# Shaping a helical minibinder against a DjlA-type domain

The target is a Myxococcia protein containing a co-chaperone DjlA N-terminal domain. Its binding site is mostly helical, with hydrophobic side chains interspersed with charged ones and bordered by loops.

Target sequence: MIFRRKEPPRELTPQAREHLAEIVARYLTDADDATRRIVTAVAGLLAKVAYADGHYSVEEEANIQRELSRVHGLSQAGVDAICGLLADQISNVALLGDHDWTRDLRELADRELRLEVLEVLVEMAVADEVLKHEEQVQLRRIAKSLSLTQDDYNAIQAKHREKLSTLR

Starting binder, 63 residues in three helices: MSEEEREELERIFEERYERLRRRAEEGDPEAVEQLFLLFFAYYVAYRAGPRLREYFVEFMRAL

All structures and binding effects here are model predictions, which experiments might contradict. Each round changes the incumbent, the best design so far, and is judged against it.

## The central helix and its flanks

The binder's Phe40 packs against target Ala43 and Leu46. Does changing phenylalanine 40 to isoleucine make a stronger binder? Yes, binding is predicted to be stronger, and this becomes the incumbent. Ile40 keeps only the Ala43 contact, so added contact does not explain the gain; a smaller side chain may simply fit more easily.

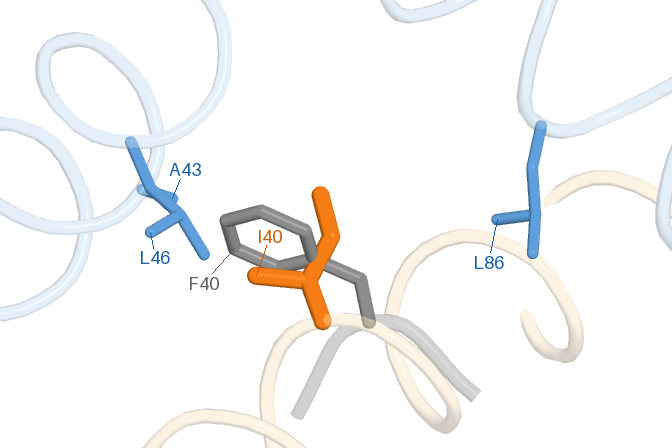
Phenylalanine 40 to isoleucine near target Ala43, Leu46 and Leu86, with the old side chain gray, the new one orange and the target blue. Throughout, dashed lines are the polar contacts of just the one model drawn; a bond that most other predictions lack is treated as absent in the text.

Binder Glu14 grazes target Val71 and His72, while binder Glu30 rests on target Tyr27. Should we worry about changing glutamate 14 to aspartate and glutamate 30 to aspartate? No, modelled binding seems unaffected, and the incumbent stays. Both shorter acids only brush those partners, suggesting that little depends on their reach.

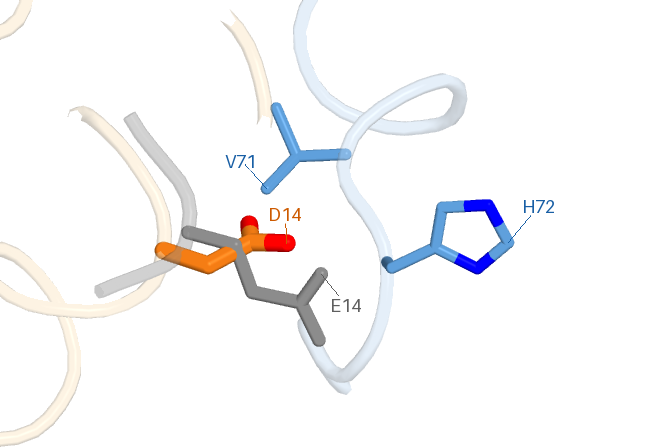
Glutamate 14 to aspartate beside target Val71 and His72.

Near Glu30, binder Glu33 packs on target Ile23 and Tyr27, hydrogen-bonds to Tyr27 and forms a salt bridge with Arg26. With glutamate 30 to methionine and glutamate 33 to lysine, does the design bind less well? Yes, less well by prediction, so both are dropped. Met30 lies against target Arg26 and Tyr27, but Lys33 retains only Ile23. Reversing the charge beside an arginine is a plausible cause.

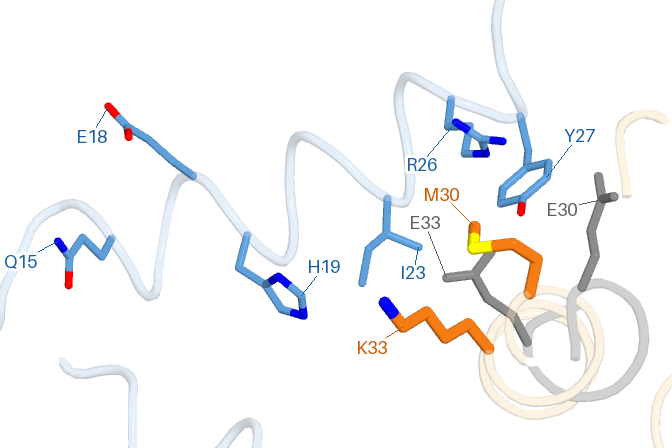
Glutamate 30 to methionine and glutamate 33 to lysine near target Ile23, Arg26 and Tyr27.

Binder Glu58 skims target Leu28, Ala31 and Thr35. Is the design improved by glutamate 58 to arginine? It appears not; predicted binding holds level, and the incumbent stands. Arg58 touches target Ala31 and hydrogen-bonds to the backbone of Asp30, perhaps gaining little over a bond to water.

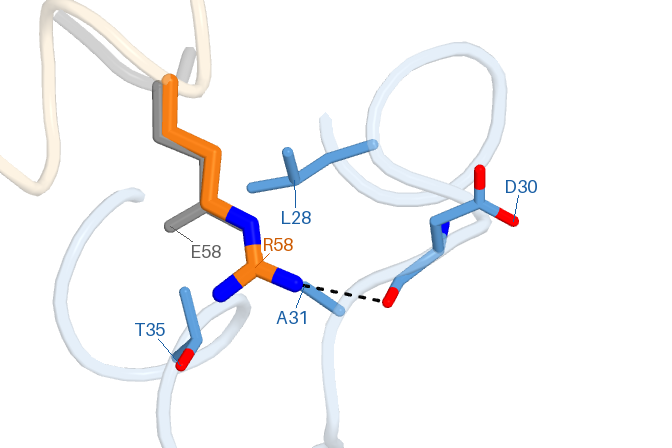
Glutamate 58 to arginine near target Leu28, Asp30, Ala31 and Thr35.

Binder Glu14 lies at the fringe of target Val71 and His72, and binder Glu18 has no lasting partner. Which way does binding move with glutamate 14 to alanine and glutamate 18 to aspartate? Neither way in the prediction, so neither is kept. Ala14 remains marginal and Asp18 unengaged, which probably explains the indifference.

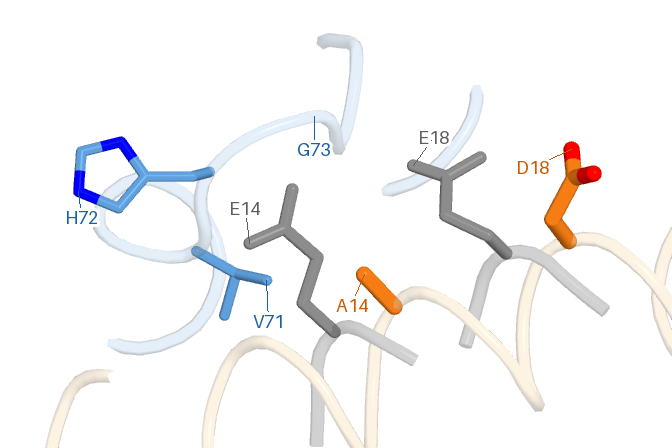
Glutamate 14 to alanine and glutamate 18 to aspartate near target Val71, His72 and Gly73.

## The aromatic contacts and their neighbors

Binder Phe56 covers target Val39 and Val42, and binder Phe59 covers Val24, Leu28 and Val39. Do we lose affinity with phenylalanine 56 to leucine and phenylalanine 59 to leucine? No, computed affinity is kept, though the incumbent is not displaced. Leu56 scarcely reaches Val39, and Leu59 holds Leu28 and Val39. New packing by binder Leu37 and Ile40 may compensate.

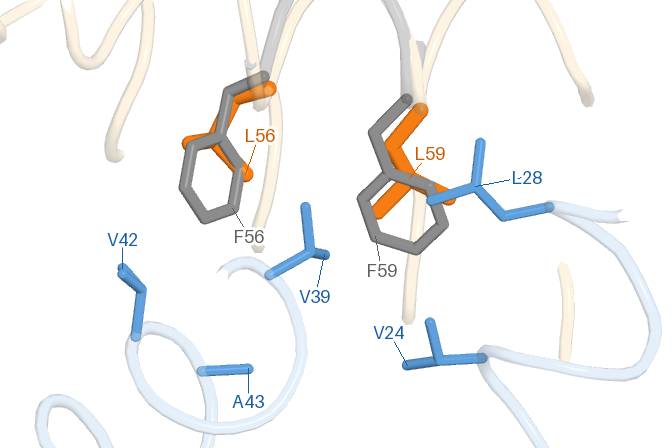
Phenylalanine 56 to leucine and phenylalanine 59 to leucine near target Val24, Leu28, Val39 and Val42.

Binder Glu33 engages target Ile23, Arg26 and Tyr27, while binder Pro50 brushes target Glu116. Do glutamate 33 to tyrosine and proline 50 to glutamate give a stronger binder? No, a weaker one is predicted, and both are discarded. Tyr33 packs on target Ile23 and Gln89 without the old polar bonds. Glu50 puts an acid near Glu116, which loses its backbone hydrogen bond with binder Arg51. Either change could be responsible.

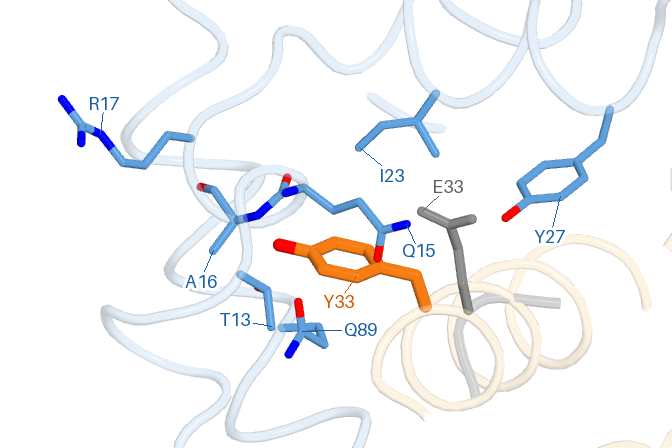
Glutamate 33 to tyrosine near target Ile23, Tyr27 and Gln89.

Binder Tyr43 sits against target Leu46 and Met124. Might tyrosine 43 to phenylalanine wreck binding? No, it seems to leave predicted binding alone, and the incumbent remains. Phe43 keeps both partners and adds target Val120, so the hydroxyl looks dispensable.

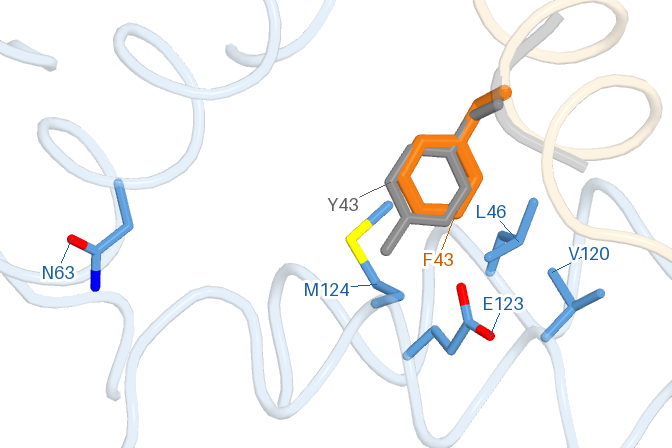
Tyrosine 43 to phenylalanine near target Leu46, Val120 and Met124.

In the incumbent, binder Tyr17 packs on target Leu74 and Ile82, and Tyr43 still meets Leu46 and Met124. With tyrosine 17 to leucine and tyrosine 43 to phenylalanine, does the design bind less well? No, it is predicted to bind better and becomes the incumbent. Leu17 settles on target Leu68 and Val71, Phe43 adds Glu60 and Val120, and the first helix gains contacts with target Glu67, Gly78 and Ile82. Since Phe43 alone is neutral, Leu17 probably drives the gain, alone or in partnership, by reseating that helix.

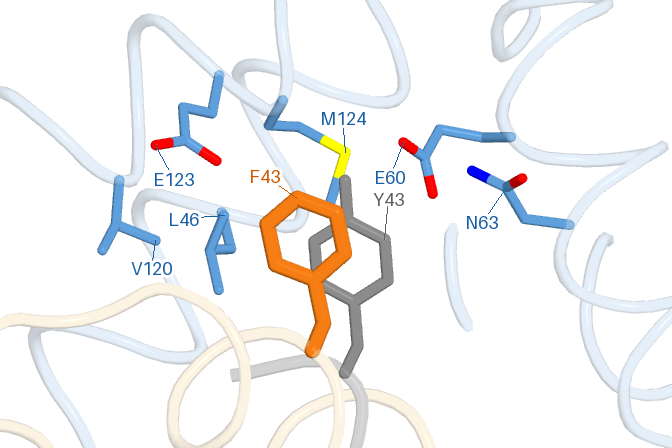
Tyrosine 43 to phenylalanine near target Leu46, Glu60, Val120 and Met124.

Binder Glu58 still only skims target Leu28, Ala31 and Thr35. Does glutamate 58 to arginine improve this incumbent? It appears not; computed binding is unchanged, and the glutamate stays. Arg58 again reaches target Ala31 and the Asp30 backbone, apparently to little advantage.

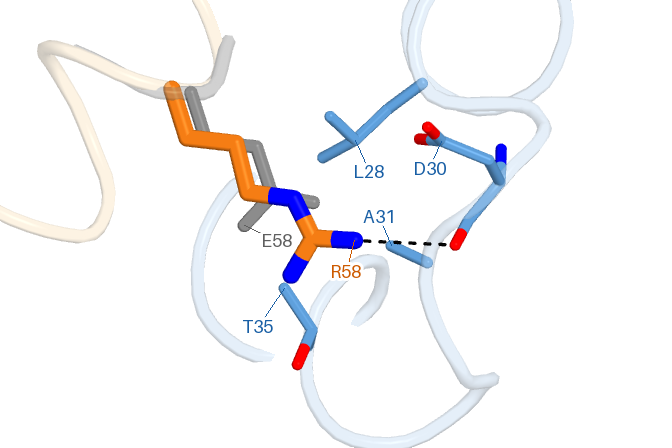
Glutamate 58 to arginine beside target Leu28, Asp30, Ala31 and Thr35.

Binder Glu33 bonds with target Arg26 and Tyr27, and binder Phe36 lies on target Gln89, Ile90 and Val93. Which way do glutamate 33 to aspartate and phenylalanine 36 to tryptophan shift binding? No shift is predicted, so the incumbent holds. Asp33 trades those bonds for one to Gln89, while Trp36 also reaches target Leu20 and Leu86. The effects may cancel, but the salt bridge does not look indispensable.

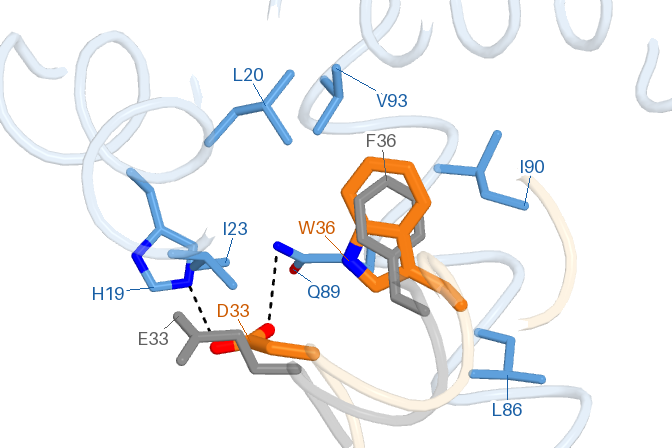
Glutamate 33 to aspartate and phenylalanine 36 to tryptophan near target Leu20, Ile23, Leu86, Gln89, Ile90 and Val93.

Binder Glu25 touches target Gly78, and binder Tyr55 packs against target Thr35, Ile38 and Leu113. Do glutamate 25 to alanine and tyrosine 55 to leucine cost affinity? No, modelled affinity is maintained, and the incumbent continues. Ala25 meets target Ile82, while Leu55 only grazes Thr35 and Ile38. The contacts do not make clear why losing the ring is tolerated.

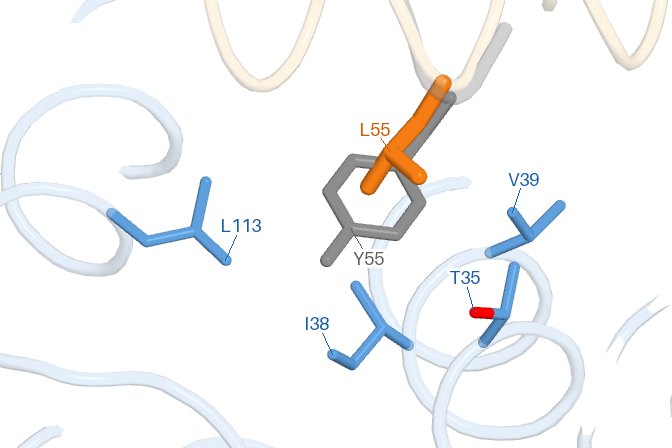
Tyrosine 55 to leucine near target Thr35, Ile38, Val39 and Leu113.

Binder Arg21 leans on target Val71, and binder Phe59 on target Val24, Leu28 and Val39. Is the variant with arginine 21 to glycine and phenylalanine 59 to leucine stronger? Yes, it is predicted to be, and it takes over as incumbent. Gly21 just brushes target Leu74 and Ile82, and Leu59 keeps only Leu28. Meanwhile, binder Glu14 forms a salt bridge with target Arg70, and binder Glu18 reaches Val71. Removing the arginine may let the first helix settle closer, although neither change is tested alone.

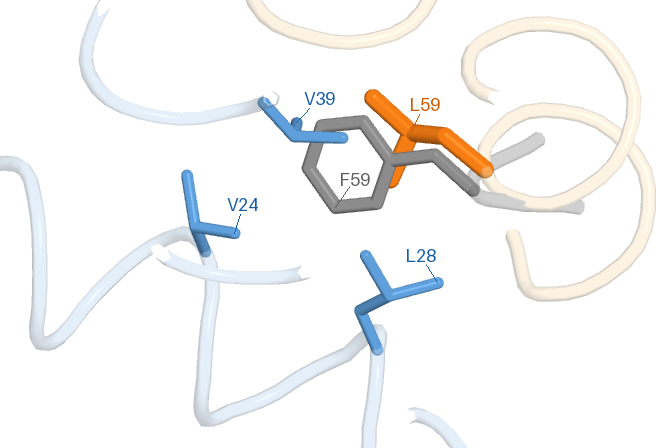
Phenylalanine 59 to leucine near target Val24, Leu28 and Val39.

## Around the target's His72 loop and Tyr27

Binder Glu25 now packs on target Leu74 and Gly78 and hydrogen-bonds to Ser75. Binder Phe39 nestles among target Ile64, Glu67, Leu68 and Leu86. Should we fear glutamate 25 to lysine and phenylalanine 39 to proline? Yes, binding is predicted to worsen greatly, and both are rejected. Lys25 finds no stable partner, Pro39 retains only Leu86, and the Arg70 salt bridge disappears. Proline probably distorts the central helix as well as removing a ring, though the lysine may share the blame.

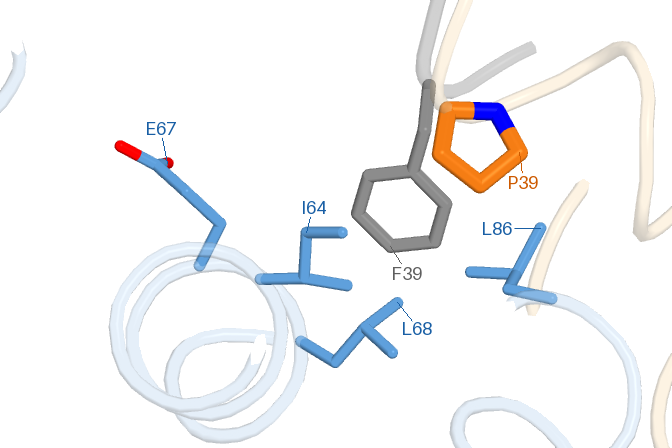
Phenylalanine 39 to proline near target Ile64, Glu67, Leu68 and Leu86.

Binder Glu30 shares a backbone hydrogen bond with target Tyr27. With glutamate 30 to tyrosine, does the design bind less well? No, just as well by prediction, leaving the incumbent in place. Tyr30 rests on target Arg26 instead, suggesting a permissive edge position.

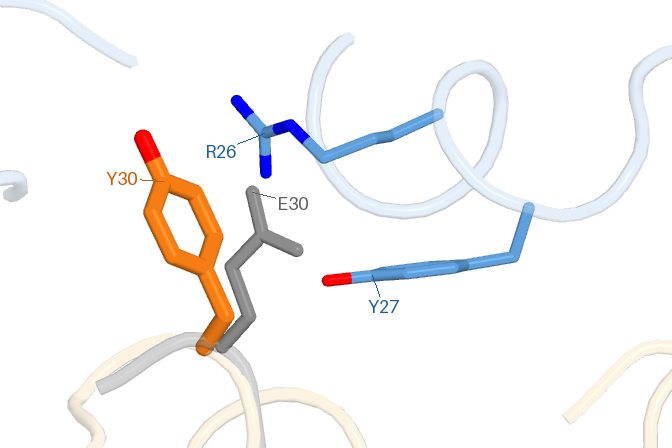
Glutamate 30 to tyrosine beside target Arg26 and Tyr27.

Binder Leu17 packs on target Glu67, Leu68 and Val71, while binder Leu35 lightly meets target Ile82 and Leu86. Do leucine 17 to glutamate and leucine 35 to methionine improve the design? It appears not; predicted binding worsens, and neither is kept. Met35 packs on Ile82, but Glu17 loses Leu68 and sits near the like-charged Glu67. Binder Glu18 also lets go of target His72. An acid on this largely hydrophobic patch is the likelier culprit.

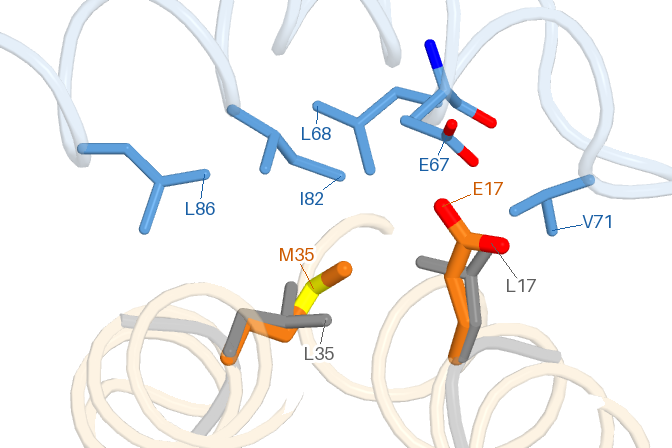
Leucine 17 to glutamate and leucine 35 to methionine near target Glu67, Leu68, Val71, Ile82 and Leu86.

Binder Arg22 touches target His72 and hydrogen-bonds to its backbone, and binder Gln34 rests on target Tyr27. Where do arginine 22 to leucine and glutamine 34 to lysine send binding? Neither up nor down in the prediction, so the incumbent stays. Lys34 keeps Tyr27, and Leu22 packs on target Val71, Gly73 and Leu74, perhaps offsetting the His72 bonds lost from binder positions 18 and 22.

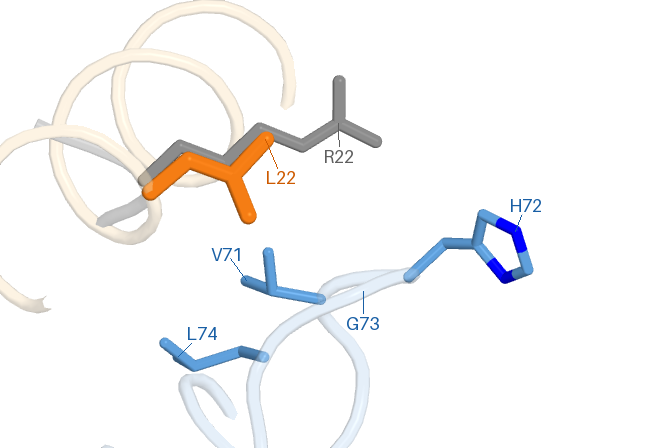
Arginine 22 to leucine beside target Val71, His72, Gly73 and Leu74.

## What this target wants

The best design carries Leu17, Gly21, Ile40, Phe43 and Leu59. Its interface is modelled with confidence, and it is predicted to bind far better than the start.

Final binder: MSEEEREELERIFEERLERLGRRAEEGDPEAVEQLFLLFIAYFVAYRAGPRLREYFVELMRAL

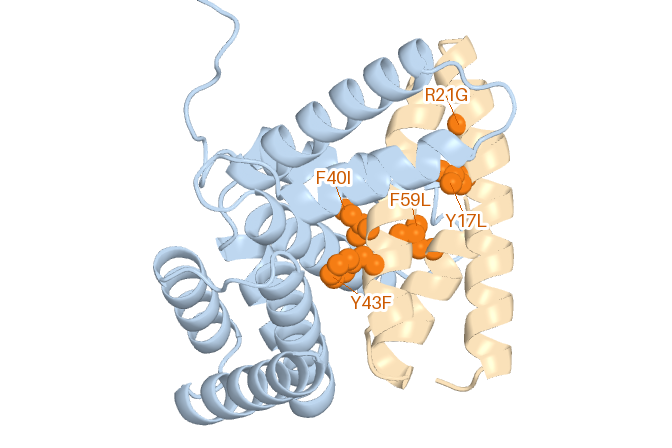
The final complex, with the target pale blue, the binder pale orange and side chains that differ from the start as orange spheres.

The predictions favor a hydrophobic central helix on the binder: rings at 36, 39 and 43, with the smaller isoleucine at 40 facing target Ala43 and Leu46. On the first helix, they favor leucine at 17 against target Leu68 and Val71, and possibly minimal bulk at 21. Binder Glu14, Glu18, Arg22 and Glu25 then make polar contacts from target Arg70 to Ser75.

On the third helix, binder Leu52, Tyr55, Phe56 and Leu59 supply hydrophobic packing, with leucine tolerated at 55 and 56 in the pairs tried. Binder position 33 appears to prefer an acid, while 30 and 58 are forgiving.

The predictions argue against glutamate at binder position 17, lysine or tyrosine at 33, and above all proline at 39 combined with lysine at 25, though each warning comes from paired changes. Extra contacts alone do not reliably improve predicted binding; fit seems to matter more than size.